# Mutating a minibinder against the McjB C-terminal domain

The target is the microcin J25-processing protein McjB C-terminal domain-containing protein from Entotheonella.

Target sequence: MMSKRQQLLHFWQHPWADQWLFVQAYFGLGLAWVVIHTLPFRWIAARLGECMGHSPDTISPEQARVARRVSWAVRRASGLTPWPSVCLPQAITAKALLRRHRITSTLYLGAAFNESKALMAHVWLRCGPLYVTGGPGHQRYGVVASFAEKE

Starting binder: DPNRVRVRVFLDDDGNIVYVEITQGDDTRTIYADDPNVRVTYHSDGDDDYFTFEFKDDNGVYVFMFFKPDGDSFYFLFKQ

Predicted starting complex, target first:
Amino acid sequence: MMSKRQQLLHFWQHPWADQWLFVQAYFGLGLAWVVIHTLPFRWIAARLGECMGHSPDTISPEQARVARRVSWAVRRASGLTPWPSVCLPQAITAKALLRRHRITSTLYLGAAFNESKALMAHVWLRCGPLYVTGGPGHQRYGVVASFAEKE
Amino acid sequence: DPNRVRVRVFLDDDGNIVYVEITQGDDTRTIYADDPNVRVTYHSDGDDDYFTFEFKDDNGVYVFMFFKPDGDSFYFLFKQ
Repeated sequence: MMSKRQQLLHFWQHPWADQWLFVQAYFGLGLAWVVIHTLPFRWIAARLGECMGHSPDTISPEQARVARRVSWAVRRASGLTPWPSVCLPQAITAKALLRRHRITSTLYLGAAFNESKALMAHVWLRCGPLYVTGGPGHQRYGVVASFAEKE
Repeated sequence: DPNRVRVRVFLDDDGNIVYVEITQGDDTRTIYADDPNVRVTYHSDGDDDYFTFEFKDDNGVYVFMFFKPDGDSFYFLFKQ
């Protein structure tokens, strides 16, 4: 039976680190939104990494732990922003946070036609075997471009 | 890959974009540069010439970026 003190210690060991990551994600989403709407896209693309690049397919257990926390923080923050925090701002923010932890990732730009023949676009971010943002349903999209850090 | 997407850019004799054609399987969408919902911007700096092709519809804004001469780079940006 887990003691109440063990539950409290476990809780307190995580909340402030997650709170800080959440704050970084929240304002990172805001910065990404401003950057997308104000700067030339070429400048943004250059910061995303090498065009048509591919980050490693595997990562260490510690890198995976960080990637999962980044994924959580960005998803939670995206639901709370007063501006639209859709797939591109989410992927850019998550990629920047992973980069601060020296973890490489691949941002994918994809397109597809839905059943009504309307053009749909999607952005997702991969870190090793994990889909940090935009994972669900990404397979239906054809990849148009990718961006990954150089090793 | 049945979900593969191809993007083709058609240029006039002066090198200006006439239209962009997007294809997945049998589905094709053609977006003309003279469309009132389209903005084409040419960029020339110290590296390569490129241009952005912004198209707005009911689903958001799509941005295409094309690099010359080393190949075509295509970028979609969702804005919702």

All structures here, and the effects of all mutations, are computed predictions rather than measurements.

## N3->I, D48->Q and F78->I

The binder's N3 hydrogen-bonds to the backbone of target Q139 and G142, D48 grazes target R42, and F78 rests on target A121. Is a candidate with N3->I, D48->Q and F78->I likely to gain or lose affinity?

It likely loses a great deal, and no reliable pose emerges. Isoleucine cannot make asparagine's side-chain hydrogen bond, which may contribute.

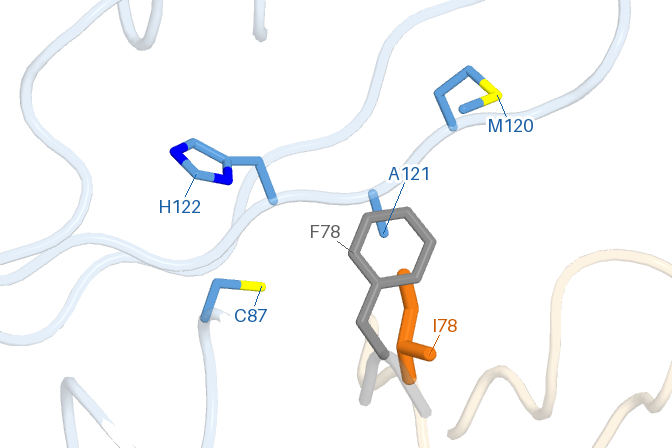
F78->I near target M120, A121 and H122, with the old side chain gray, the new one orange and target residues blue. Throughout, dashed lines are the polar contacts of just the one model drawn; the description keeps to bonds found in a majority of the models.

## Q24->E and F78->Y

The binder's Q24 lies against target A112 and F113, hydrogen-bonding to the latter's backbone, while F78 meets A121. Do Q24->E and F78->Y tighten the hold?

Seemingly not: the predicted grip loosens and the pose becomes uncertain. Glutamate lacks glutamine's side-chain donor and may put an unwelcome charge beside the target's backbone.

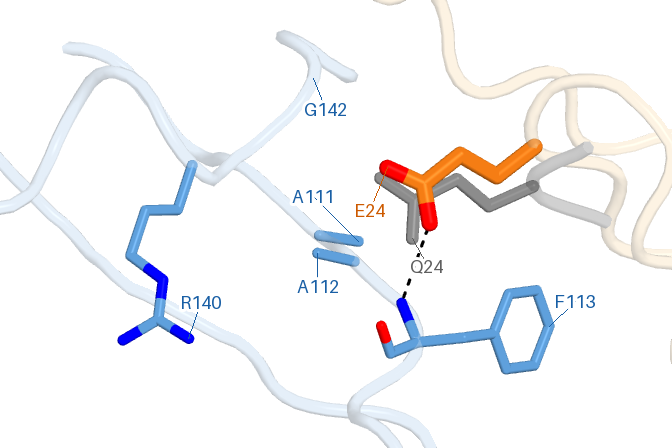
Q24->E beside target A112, F113 and R140.

## Y62->F and K68->V

Neither Y62 nor K68 of the binder touches the target steadily. Which way do Y62->F and K68->V shift affinity?

Upward, by prediction, making this the best design so far. F62 settles against target L119, M120 and A121, while V68 makes no lasting contact. Removing the hydroxyl plausibly lets the ring fit this nonpolar patch.

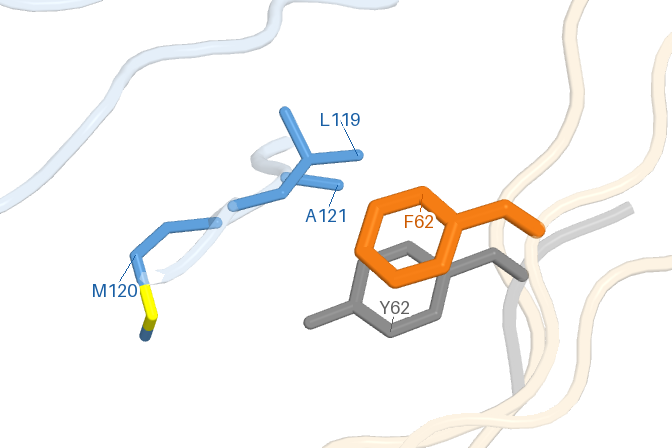
Y62->F beside target L119, M120 and A121.

## D27->M, R29->Y and F62->Y

The binder's D27 and R29 flank target F113, D27 forms a salt bridge with target K117, and F62 covers L119 through A121. Do D27->M, R29->Y and F62->Y affect binding?

They seem to: predicted binding weakens sharply. M27 and Y29 still touch F113, but the salt bridge disappears. Y62 keeps only L119, hydrogen-bonding to its backbone, and the binder's F74 and Y75 lose contacts. The hydroxyl again looks unhelpful, though it is not tested alone.

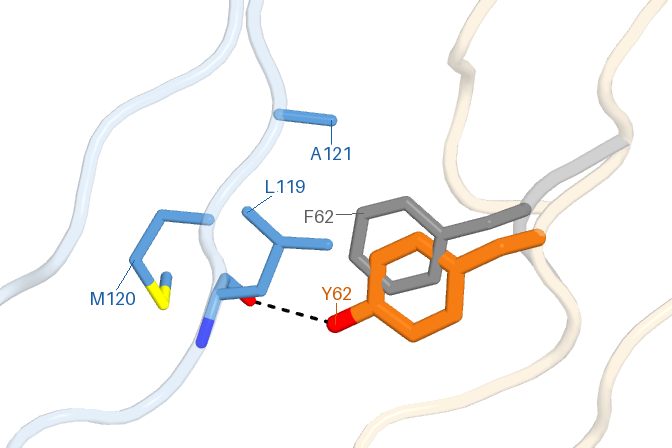
F62->Y beside target L119, M120 and A121.

## V5->E, T23->I and L77->V

The binder's V5 nestles among target A111, G142 and V144, T23 brushes F113, and L77 meets F41 and L88. Are V5->E, T23->I and L77->V likely to make it stickier?

No, likely far less sticky, with no dependable pose. One suspect is glutamate, whose charge would be costly to bury among small nonpolar residues.

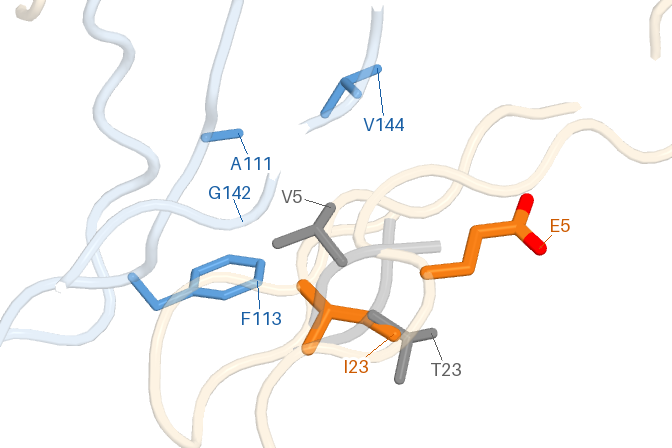
V5->E and T23->I laid onto the earlier design's pose, near target A111, F113 and V144.

## D27->N, R29->K and F78->Y

The binder's D27 pairs with target K117 and, like R29, touches F113; F78 sits on A121. After D27->N, R29->K and F78->Y, is binding up, down or flat?

Predicted binding is up, and this becomes the best design so far. N27 and K29 stay on F113, and Y78 on A121. The salt bridge goes, so it appears dispensable, but these contacts do not explain the gain. Tolerance of Y78 here points toward Q24->E as the earlier liability.

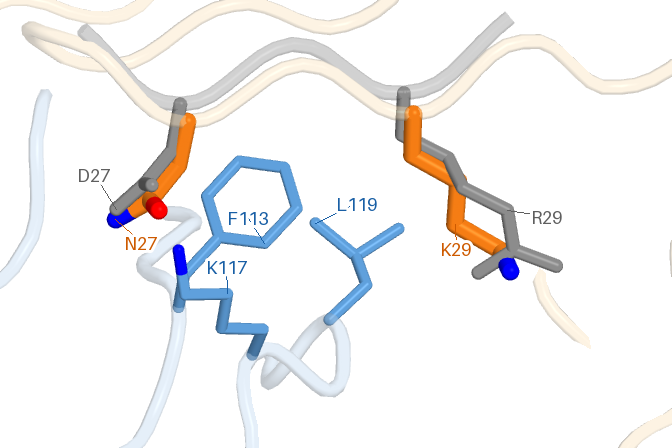
D27->N and R29->K near target F113, K117 and L119.

## V9->I and K79->P

The binder's V9 has no steady target partner, and K79 leans on target I36. Should V9->I and K79->P gain or lose affinity?

They likely lose it. I9 finds no partner either, and P79 trades I36 for target C87 and A121. New contacts elsewhere do not compensate. Proline, lacking a backbone NH, may distort the end of this strand.

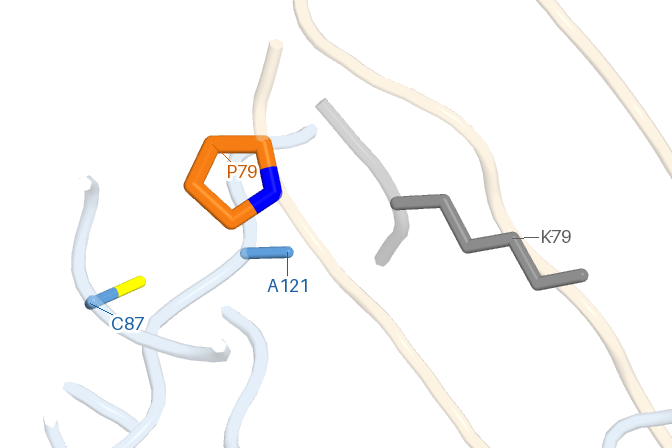
K79->P near target C87 and A121, with the old binder laid onto the new pose.

## V5->E, D48->E and Q80->G

The binder's V5 contacts target A111, G142 and V144, D48 now forms a salt bridge with R42, and Q80's backbone hydrogen-bonds to target H37. Do V5->E, D48->E and Q80->G give a tighter hold?

Seemingly not: the modelled grip is far looser and no pose is trustworthy. Both candidates carrying E5 behave this way, strengthening the suspicion about charge there without isolating it.

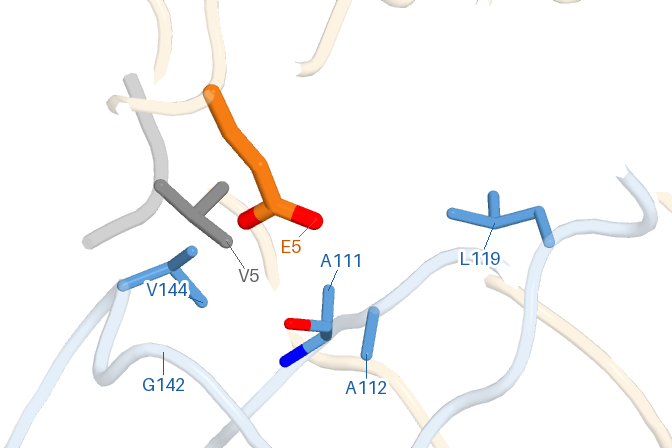
V5->E among target A111, G142 and V144.

## V5->T, M65->I and L77->A

The binder's V5 occupies that same niche, M65 touches target R42, and L77 touches F41. In which direction do V5->T, M65->I and L77->A move affinity?

Affinity likely rises, and all three mutations enter the best design so far. T5 retains valine's contacts and adds hydrogen bonds to the backbone of target A111 and G142. I65 reaches both F41 and R42, A77 keeps F41, and the binder's Y75 gains R42. Threonine offers valine's shape with a hydroxyl, and alanine may leave its neighbours more room; the credit cannot be divided.

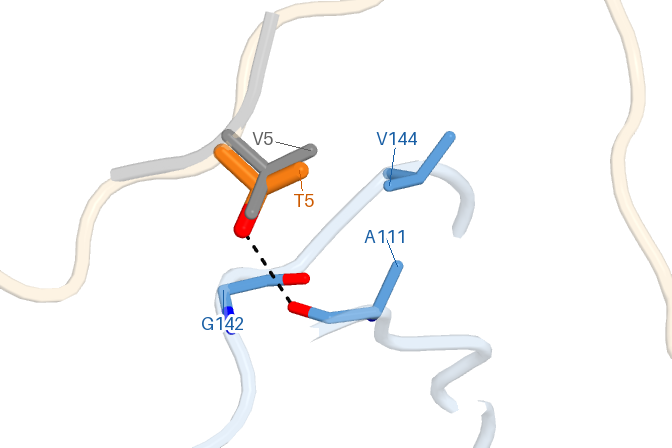
V5->T among target A111, G142 and V144.

## F74->Y, Y75->F and A77->L

The binder's F74 rests on target V144, Y75 spans F41, R42, A45, C51 and F147, and A77 meets F41. Do F74->Y, Y75->F and A77->L change binding?

They appear to: predicted binding weakens. Y74 only grazes target C51, F75 has no steady contact, and L77 merely brushes F41, L88 and L109. The binder's K79 also leaves target I36. The missing hydroxyl or the bulkier leucine may unseat the strand.

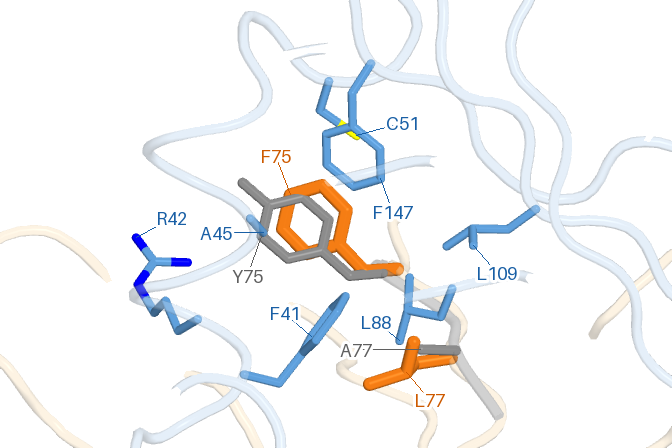
Y75->F and A77->L near target F41, R42, A45 and L88.

## T5->V, R8->E and K79->P

The binder's T5 hydrogen-bonds to the backbone of target A111 and G142, K79 does so with I36, and R8 has no steady partner. Will T5->V, R8->E and K79->P make it stickier?

No, affinity is likely about unchanged, and the mutations are not kept. The pose shifts: V5 packs without those hydrogen bonds, E8 remains unengaged, and P79 meets target C87, A121 and H122. The binder's D48 and Y50 leave R42, while N59, F74 and Y75 gain contacts. Gains may offset losses, so threonine's hydroxyl does not look essential.

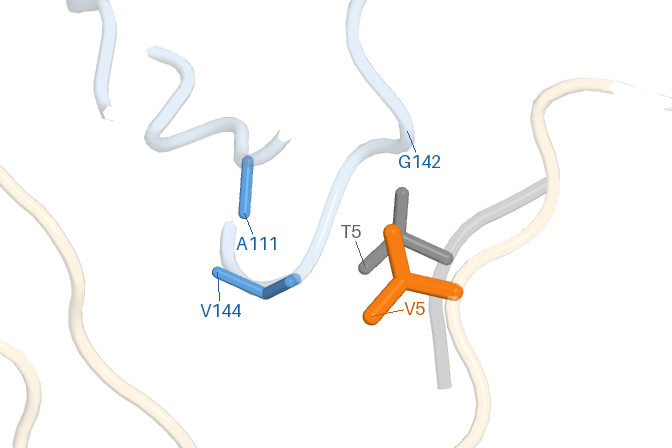
T5->V among target A111, G142 and V144.

## D13->E and K79->P

The binder's D13 makes no regular target contact, while K79 holds target I36. Does binding go up, down or stay flat with D13->E and K79->P?

Far down, in the prediction. E13 stays unengaged, and P79 again moves to target C87, A121 and H122. As the pose shifts, the binder's N3 loses its bond to G142 and T5 leaves A111, suggesting that proline can disturb distant contacts.

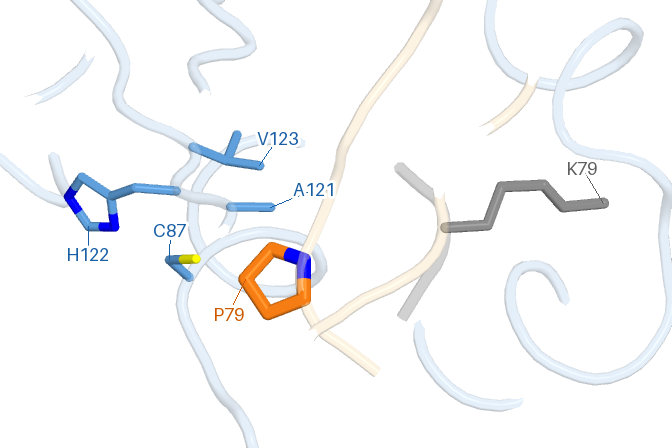
K79->P near target C87, A121 and H122, with the old binder laid onto the new pose.

## V7->A, F74->Y and F76->M

The binder's V7, F74 and F76 all touch target V144, and F76 also covers L109, A111 and A121. Would V7->A, F74->Y and F76->M gain or lose affinity?

They would likely lose it. Y74 stays on V144, but A7 falls short and M76 keeps only A111 and V144. The binder's N3 and T5 also lose hydrogen bonds. Smaller or more flexible side chains probably fill this hydrophobic surface less well.

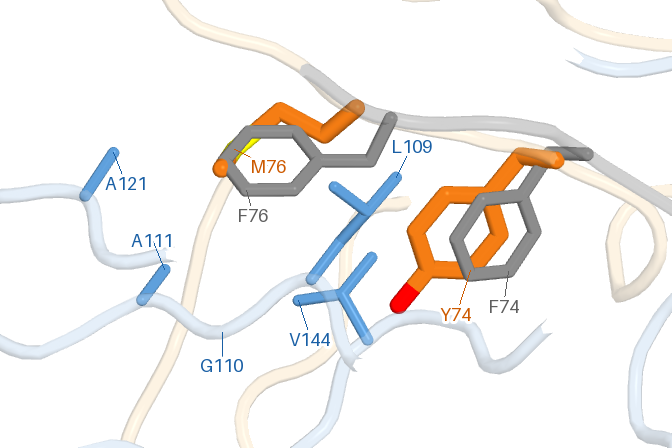
F76->M and F74->Y near target L109, A111, A121 and V144.

## L11->S and K79->P

The binder's L11 has no steady target contact, and K79 is hydrogen-bonded to target I36. Do L11->S and K79->P strengthen the grip?

Seemingly not: the predicted grip loosens greatly. S11 finds no partner, P79 returns to target C87, A121 and H122, and the shifted pose costs the binder's N3 and T5 their bonds to G142. Proline here accompanies losses or, at best, no change; the contacts do not fully explain that spread.

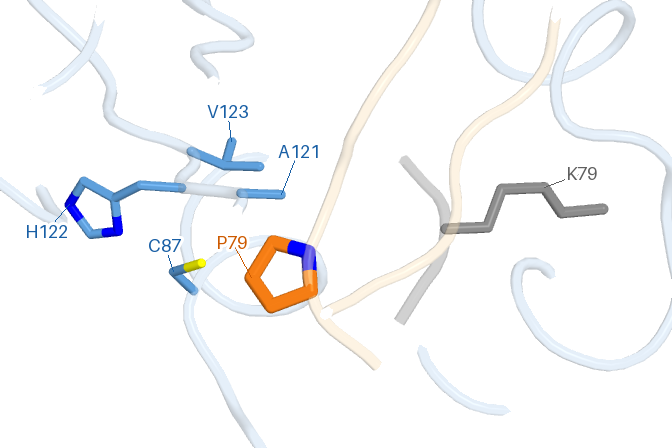
K79->P beside target C87, A121 and H122, with the old binder laid onto the new pose.

## R4->N, I22->M and Y75->D

The binder's R4 skims target G142, I22 lies on F113 and L119, and Y75 covers the patch around F41 and F147. Which way do R4->N, I22->M and Y75->D push affinity?

Downward; it likely drops steeply, and the binder adopts a different pose. M22 touches target A111 and L119, while N4 and D75 hold no steady contact. Replacing a broad ring with a short, charged side chain probably removes an anchor.

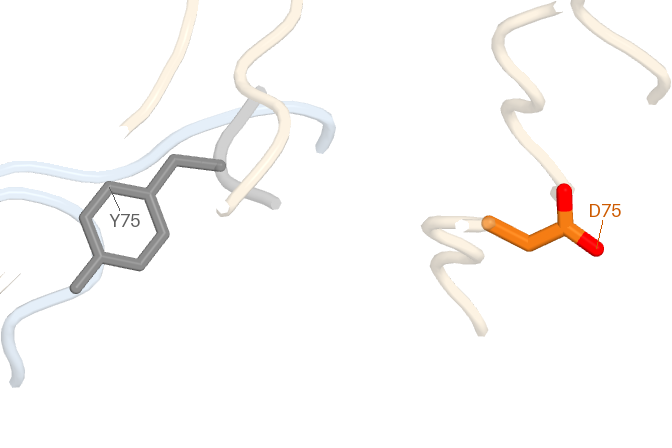
Y75->D with the old binder laid onto the new pose and no target residue close enough to draw.

## T5->Y and F62->V

The binder's T5 fits among target A111, G142 and V144, and F62 rests on L119. Do T5->Y and F62->V alter binding?

They seem to: computed binding weakens drastically, leaving no credible pose. Tyrosine is probably too large for the niche, and valine may be too short to replace the ring.

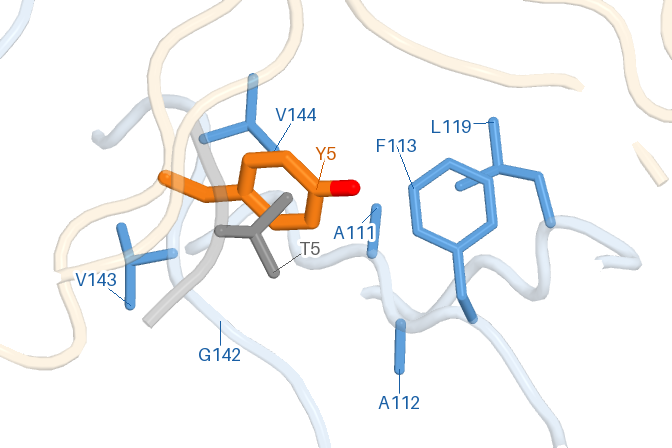
T5->Y among target A111, G142 and V144.

## What the target wants

The best design overall carries V5->T, D27->N, R29->K, Y62->F, M65->I, K68->V, L77->A and F78->Y. It is predicted to bind far better than the start, with a confidently modelled interface.

Final binder: DPNRTRVRVFLDDDGNIVYVEITQGDNTKTIYADDPNVRVTYHSDGDDDYFTFEFKDDNGVFVFIFFVPDGDSFYFAYKQ

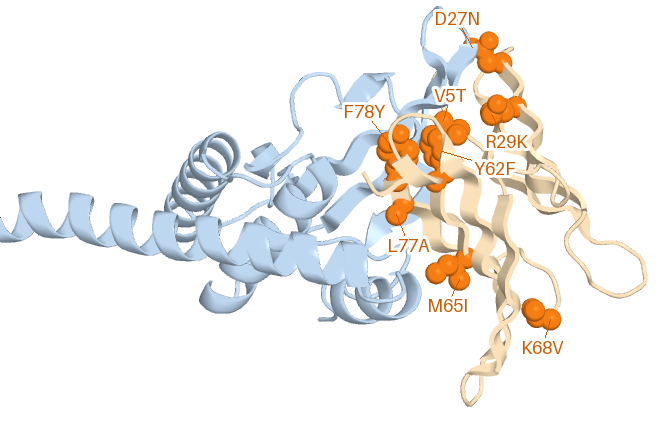
The final complex, with the target pale blue, the binder pale orange and side chains that differ from the start as orange spheres.

Although mutations always came in groups, the predictions favor a consistent pattern. On the target's strands, they favor a small, uncharged threonine or valine at binder position 5, hydrophobic V7, F74 and F76 around target V144, and F62 and I22 against target L119. Binder N3 and Q24 supply neutral amides that hydrogen-bond to the target's backbone, while N27 and K29 flank target F113 without needing a salt bridge.

On the helical side, they favor binder Y75, I65 and a small A77 around target F41 and R42, with D48 pairing with R42 and K79 holding I36.

They disfavor candidates with charge or bulk at binder position 5, acids at 24 or 75, tyrosine or valine at 62, trimmed side chains at 7 and 76, or proline at 79.